Scientist: The target is an ABM domain-containing protein from Sordariales.

Target sequence: MKFLALFLSTLLPFSNALGSRSTSASPYGVSLQATIQVAPENATRFIEIAKPIVAVPLCHFFELYQSLEDPGVISWVENWDATAEWLVNVQLPKEYYKGYLEATEPMYIRPREMKIVNRVGPPFAFYKSWNREA

Starting nanobody: QVQLVESGGGLVQAGGSLRLSCAASGRTSSIYHTGWFRQAPGKEREFVAVVYLVVGRIDYAHSVKGRFTISRDNAKNTVYLQMNSLKPEDTAVYYCAVMLLLPGYIFKEYWGQGTQVTVSS

The predicted pose of the binder on its target:
Amino acid sequence: MKFLALFLSTLLPFSNALGSRSTSASPYGVSLQATIQVAPENATRFIEIAKPIVAVPLCHFFELYQSLEDPGVISWVENWDATAEWLVNVQLPKEYYKGYLEATEPMYIRPREMKIVNRVGPPFAFYKSWNREA
Amino acid sequence: QVQLVESGGGLVQAGGSLRLSCAASGRTSSIYHTGWFRQAPGKEREFVAVVYLVVGRIDYAHSVKGRFTISRDNAKNTVYLQMNSLKPEDTAVYYCAVMLLLPGYIFKEYWGQGTQVTVSS
Repeated sequence: MKFLALFLSTLLPFSNALGSRSTSASPYGVSLQATIQVAPENATRFIEIAKPIVAVPLCHFFELYQSLEDPGVISWVENWDATAEWLVNVQLPKEYYKGYLEATEPMYIRPREMKIVNRVGPPFAFYKSWNREA
Repeated sequence: QVQLVESGGGLVQAGGSLRLSCAASGRTSSIYHTGWFRQAPGKEREFVAVVYLVVGRIDYAHSVKGRFTISRDNAKNTVYLQMNSLKPEDTAVYYCAVMLLLPGYIFKEYWGQGTQVTVSS
């Protein structure tokens, strides 16, 4: 059977980040950006349901945001060392999302907003550890 | 822009069957997945079934698996929900929703207006 070839395809785009000329048309990968809205009283429940999904090793950056005005408006950014085509055809349809999607999709009180964009990369991909005592 | 119209709802006795249709019109050329959801009065909306058109995967809520079947007719831009062995707890307004994947990798979600299904004892 010839199905084993797909298991490593997601690990190969993990570039050294310096090889701009040697990578595909998107040398820094892509970002999926999403905004959803749930009822304000469901915001905490949504966040708890989303926690296990964040532990995906191929997503090298994830940050979740909550609106200052409406706690039910939640957005996030996911950065992937992958192509948009791979994300759409391989990652997003994976079965491990099933429980998350079944629990969260009914909670949305308006249509979801999602898009995939190219990452521009350094210096616009900078992150320091947060230190609240500072 | 997509418009979704559900049809096929109605009143049926327990144990009976209904087939719901979700007809899409407008810019329908890039449907990524289509799903069915339902909401009973005073209850939260819940997931029923989904079909992913790119990979063909189908998922069902545990409460309907084995009784409901989702299918599609791409030539008519229509997704069906065949509901067999209906129970009073299946009484709800049923909504379809589509996720489009548009050029430029922009996802757009659209929801239908719903169709009532009532299952009497």

All structures and binding changes here are computed predictions, with nothing measured in the lab.

What happens with binder edits Y to D at position 32 and Y to L at position 105?

Colleague: Y32 contacts target V88 and hydrogen-bonds to its backbone; Y105 lies against target A84, E85, V88 and I116, pairing backbones with I116. The variant is expected to be a far weaker binder and cannot be placed reliably. Losing both rings around V88 may be responsible, so the start remains our reference.

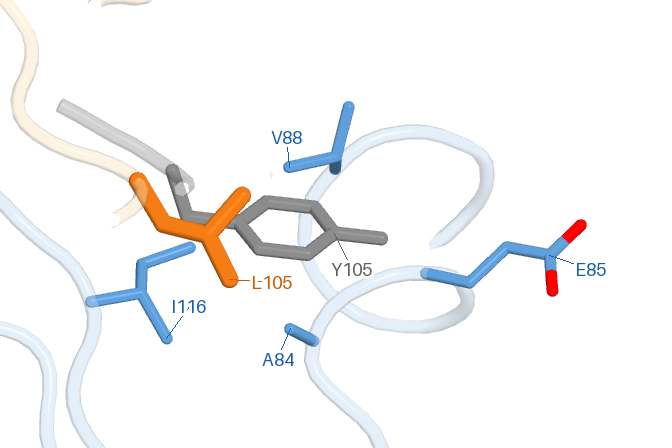
Y to L at position 105, overlaid on the reference pose, with the old side chain gray, the new orange, and target A84, E85, V88 and I116 blue. Throughout, dashed lines are the polar contacts of just the one model drawn; the text counts only contacts that most of the models share.

Scientist: And R to Y at position 57, in CDR2?

Colleague: R57 hydrogen-bonds to the backbone of target P93 and touches E95. The edit is expected to hurt. Tyrosine keeps the E95 contact but loses the hydrogen bond, which new contacts in the shifted pose apparently cannot replace.

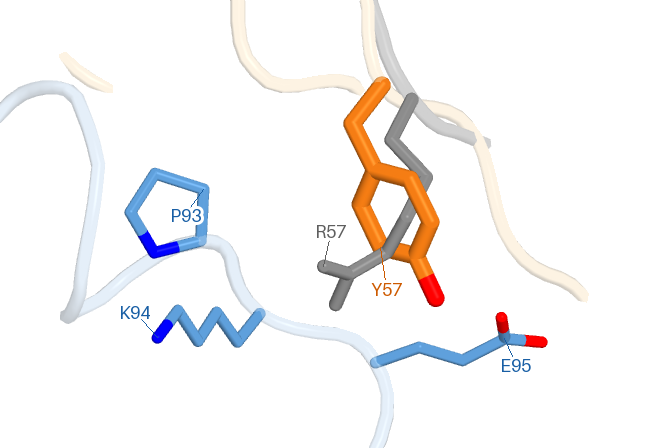
R to Y at position 57, beside target P93, K94 and E95.

Scientist: What about M to D at position 99, in CDR3?

Colleague: M99 only grazes target R112 and M114. The modelled interaction gets stronger, making this the reference. Aspartate forms a salt bridge with R112, a plausible source of the gain, although the pose shifts and binder E109 loses its own bridge to that arginine.

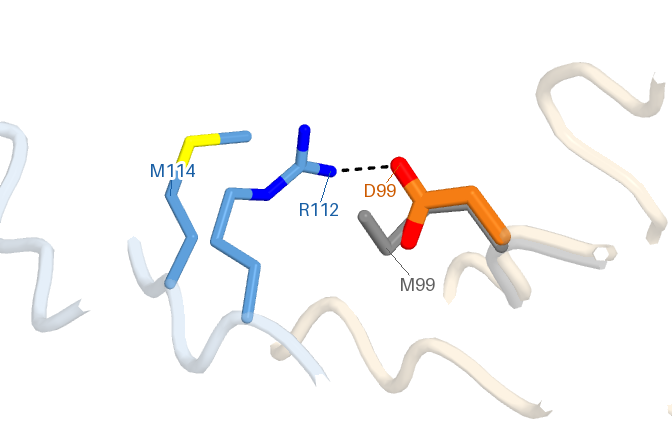
M to D at position 99, beside target R112 and M114.

Scientist: Suppose we pair G to Y at position 104 with Y to Q at position 105?

Colleague: G104 brushes target I116, while Y105 covers the patch around V88 and I116. The modelled interaction gets much weaker, with no dependable pose. Either added bulk at 104 or the missing ring at 105 could explain it.

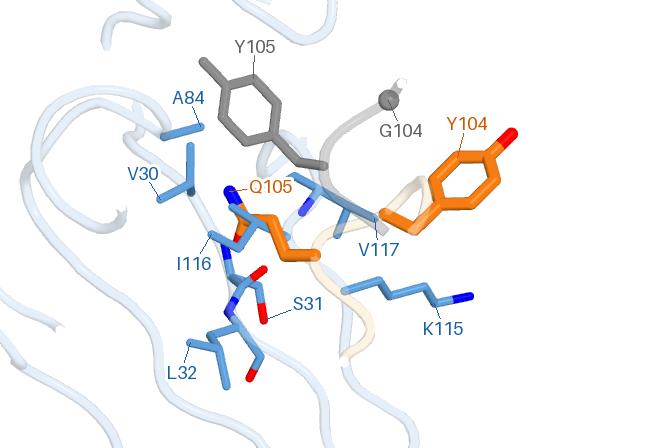
G to Y at position 104 and Y to Q at position 105, overlaid on the reference pose near target A84, K115 and I116.

Scientist: How does Y to F at position 32, in CDR1, fare?

Colleague: Y32 both packs and hydrogen-bonds at target V88. This variant is expected to be a weaker binder. Phenylalanine touches target V88 and L92 but lacks the bonding hydroxyl, and binder R57 also loses its bond to target P93. The hydroxyl probably helps position the binder.

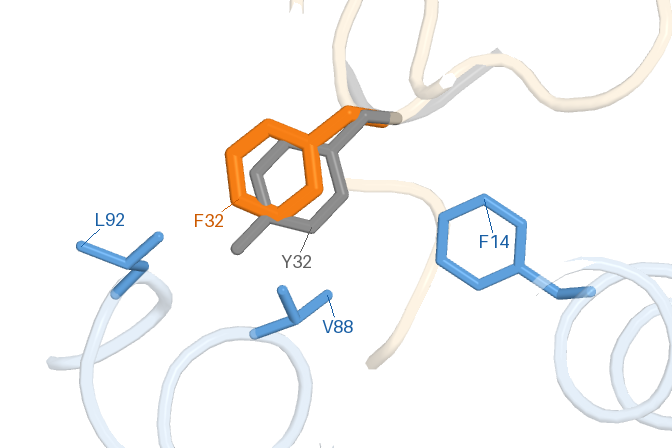
Y to F at position 32 near target F14, V88 and L92, with the old binder overlaid on the new pose.

Scientist: And R to M at position 57 with D to R at position 59?

Colleague: R57 bonds to target P93; D59 rests against target K98, near the like-charged E102. The pair is expected to hurt greatly, and the placement becomes uncertain. Methionine cannot donate arginine's hydrogen bond, and R59 might repel K98, but their effects cannot be separated.

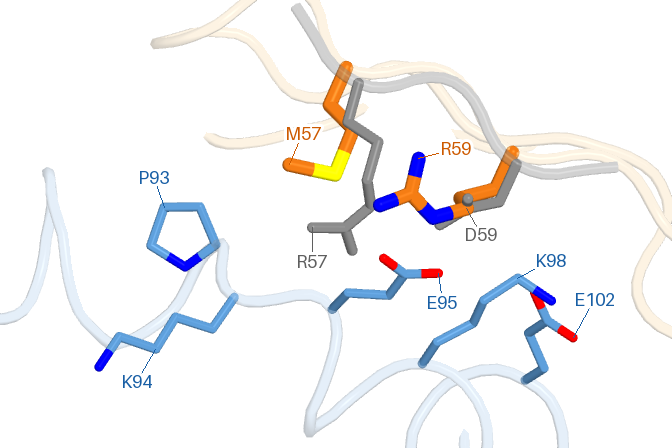
R to M at position 57 and D to R at position 59, overlaid on the reference pose near target P93, E95, K98 and E102.

Scientist: What of R to I at position 57 with G to S at position 104?

Colleague: R57 engages target P93 and E95, and G104 skims I116. A much weaker binder is expected. Isoleucine hardly reaches P93, serine adds little, and binder Y105 slips off target E85. The lost hydrogen bond may contribute, despite a new salt bridge from binder D59 to target K98.

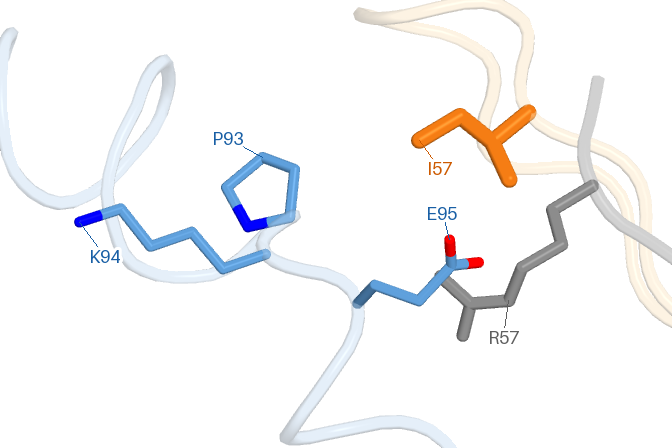
R to I at position 57, beside target P93, K94 and E95.

Scientist: How about H to N at position 33 with E to F at position 109?

Colleague: H33 hydrogen-bonds to target E105. Binder E109 sits near that same acid, touches target P111 and bonds to the R112 backbone. The modelled interaction is essentially unchanged, so the reference stays. N33 has no stable contact, while F109 lies against target E105, Y108 and R112 and pairs backbones with R112. New packing and less repulsion may offset the lost histidine bond.

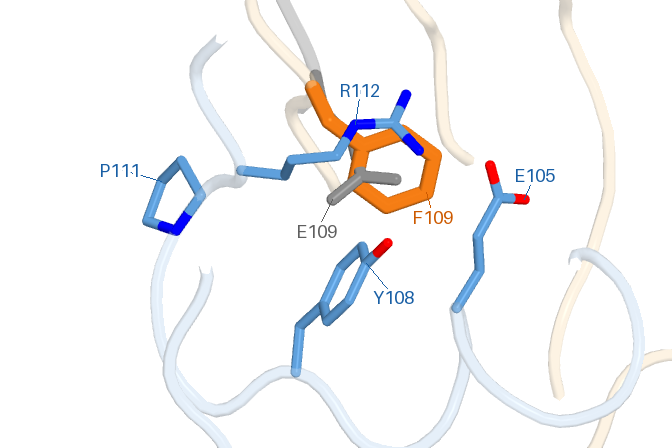
E to F at position 109, among target E105, Y108, P111 and R112.

Scientist: And R to W at position 57 with I to Q at position 106?

Colleague: R57 holds the target's P93 backbone, while I106 lightly touches target M114 and K115. The modelled interaction gets far weaker. No trustworthy pose emerges, so losing arginine's bond is only a possible cause.

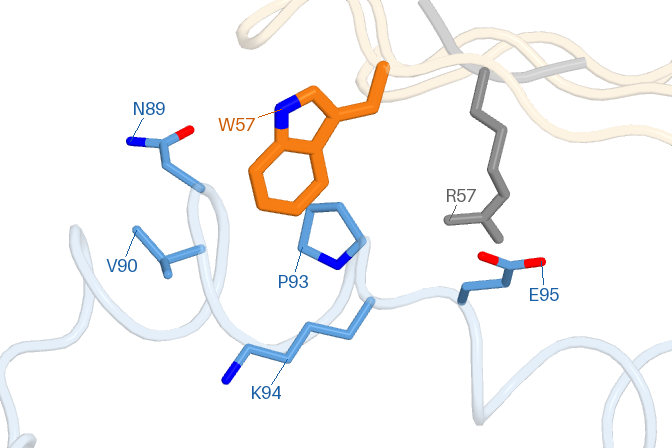
R to W at position 57, near target N89, P93 and E95.

Scientist: What follows from Y to F at position 52 with D to L at position 99?

Colleague: Y52 contacts target L101, and D99 bridges to target R112. This variant is expected to be a stronger binder and becomes the reference. F52 meets both P93 and L101 on the target. L99 makes little contact, but binder E109 regains its R112 salt bridge and leaves target E105 as the pose shifts. Better nonpolar packing and better charge pairing could both contribute.

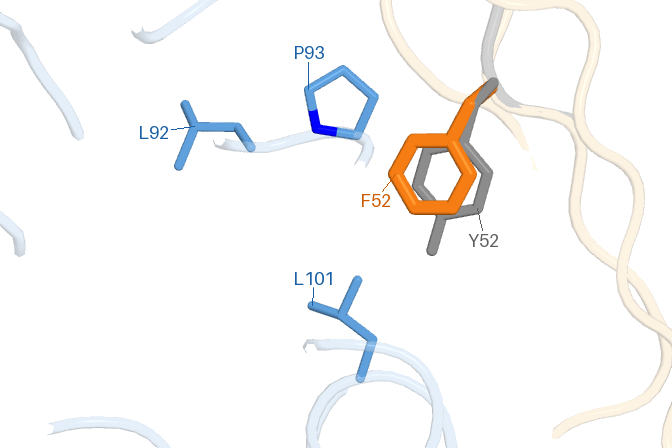
Y to F at position 52, beside target L92, P93 and L101.

Scientist: What does E to Q at position 109 do?

Colleague: E109 contacts target P111 and R112, with a salt bridge and a hydrogen bond to the latter. The edit is expected to hurt. Glutamine keeps the packing and backbone bonding, and replaces binder H33 in bonding to target E105. It loses the salt bridge, probably without the compensating packing that phenylalanine offers.

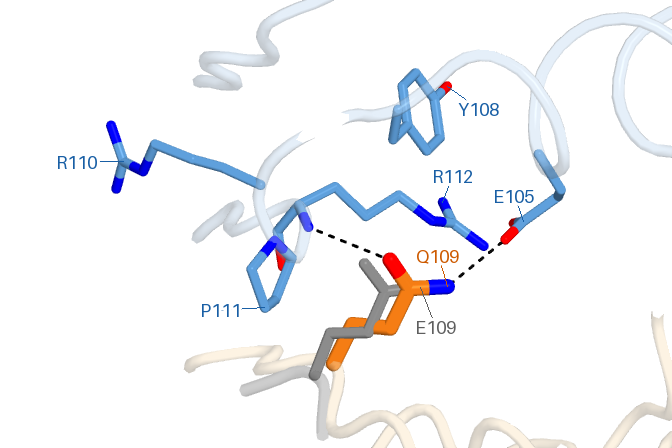
E to Q at position 109, near target E105, P111 and R112.

Scientist: And Y to I at position 105 alone?

Colleague: Y105 spans target A84, E85 and V88 on a helix and I116 on a strand. The modelled interaction gets much weaker, leaving no reliable pose. Hydrophobicity alone seems insufficient; a short, branched side chain may not span that gap.

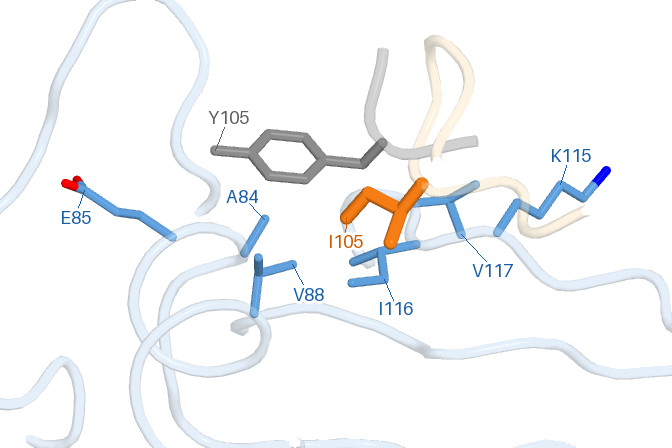
Y to I at position 105, overlaid on the reference pose near target A84, E85, V88 and I116.

Scientist: How about L to M at position 99 with Y to K at position 105?

Colleague: L99 grazes target R112 and M114, and Y105 links that helix and strand. A weaker binder is expected. M99 remains marginal, while K105 keeps target A84 and I116, including the backbone bond, and forms a salt bridge with E85, but loses V88. Lysine's length may partly substitute for the ring.

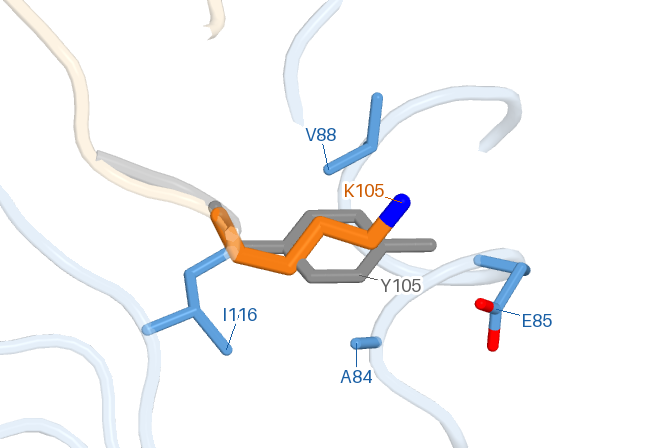
Y to K at position 105, among target A84, E85, V88 and I116.

Scientist: What about H to Y at position 33 with V to I at position 55?

Colleague: H33 touches and hydrogen-bonds to target E105, and V55 rests on target P93. Together the edits are expected to hurt. Those contacts survive in a shifted pose, and Y33 adds a bond to target R112, so the contacts do not explain the loss.

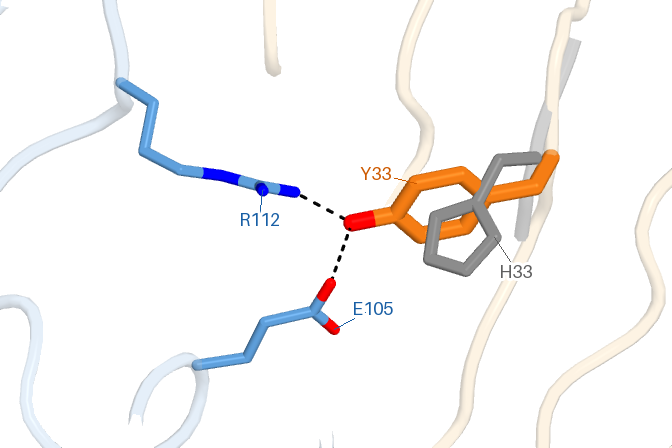
H to Y at position 33 near target E105 and R112, with the old binder overlaid on the new pose.

Scientist: And V to A at position 54?

Colleague: V54, in CDR2, sits against target N89. The modelled interaction gets weaker. Alanine only brushes target L11, F14 and N89, suggesting it is too small to maintain the packing.

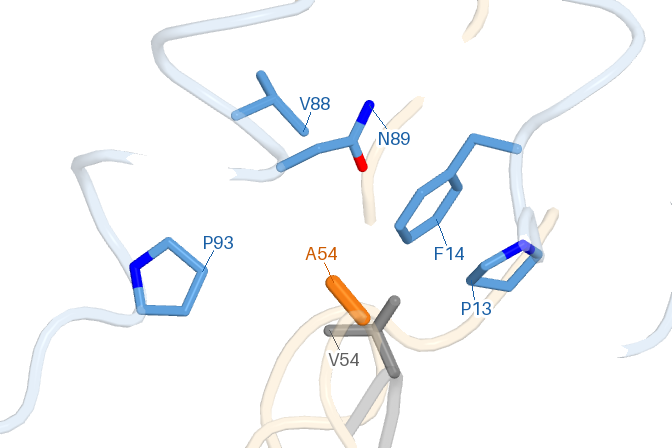
V to A at position 54, near target F14, V88 and N89.

Scientist: Suppose F to Y at position 52 accompanies R to N at position 57?

Colleague: F52 contacts target P93 and L101, and R57 bonds to the P93 backbone. The variant is expected to be a far weaker binder, and its pose is unresolved. Earlier references tolerate Y52, which casts suspicion on asparagine's shorter reach without isolating it.

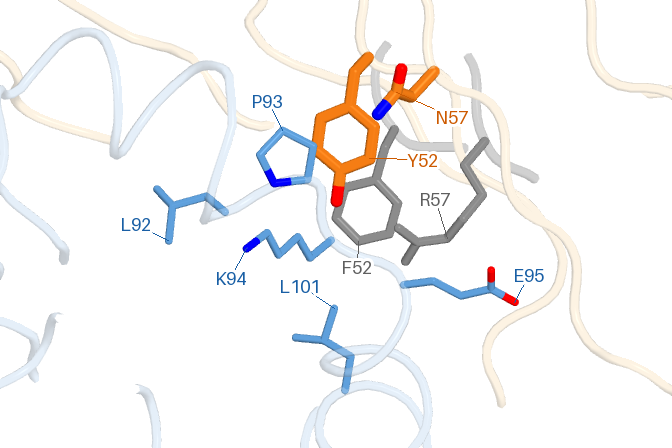
F to Y at position 52 and R to N at position 57, near target P93, E95 and L101.

Scientist: What happens with L to N at position 99?

Colleague: L99 makes glancing contact with target R112 and M114. The edit is expected to hurt. The pose shifts, and asparagine merely skims R112. It may suffer from offering neither leucine's nonpolar bulk nor aspartate's charge, though such faint contacts explain little.

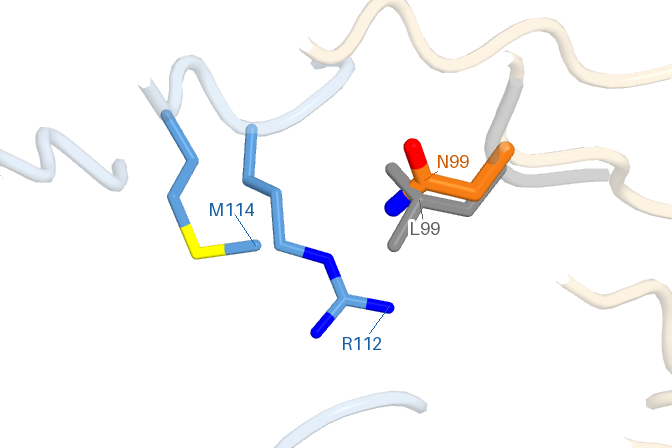
L to N at position 99, beside target R112 and M114.

Scientist: Which design comes out best overall?

Colleague: The current reference, which differs from the start by Y to F at position 52 and M to L at position 99. It is expected to be a much stronger binder than the start, and its interface is confidently predicted.

Final sequence: QVQLVESGGGLVQAGGSLRLSCAASGRTSSIYHTGWFRQAPGKEREFVAVVFLVVGRIDYAHSVKGRFTISRDNAKNTVYLQMNSLKPEDTAVYYCAVLLLLPGYIFKEYWGQGTQVTVSS

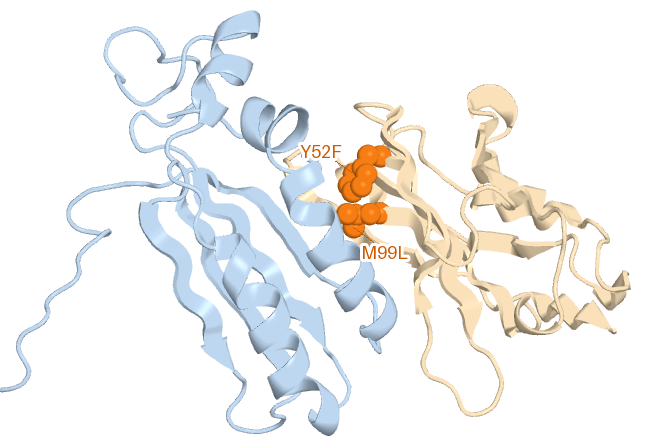
The final complex, with the target pale blue, the binder pale orange and side chains that differ from the start as orange spheres.

Scientist: So what does this target want from a binder?

Colleague: The predictions favor binder tyrosines at 32 and 105 around target V88, one supplying a hydroxyl and the other a broad ring, plus arginine at 57 to reach the target's P93 backbone. Binder Y105 and F107 pair backbones with target I116 and M114, while framework F37, F47 and E44 meet target P106, E102 and R45, respectively.

They also favor nonpolar packing from binder F52, V54 and V55, histidine at 33 facing target E105, and an acid paired with target R112, supplied in the best design by E109 with leucine at 99. They argue against replacing binder R57 or Y105, removing the hydroxyl at 32, shrinking V54, or putting a neutral amide at 99 or 109.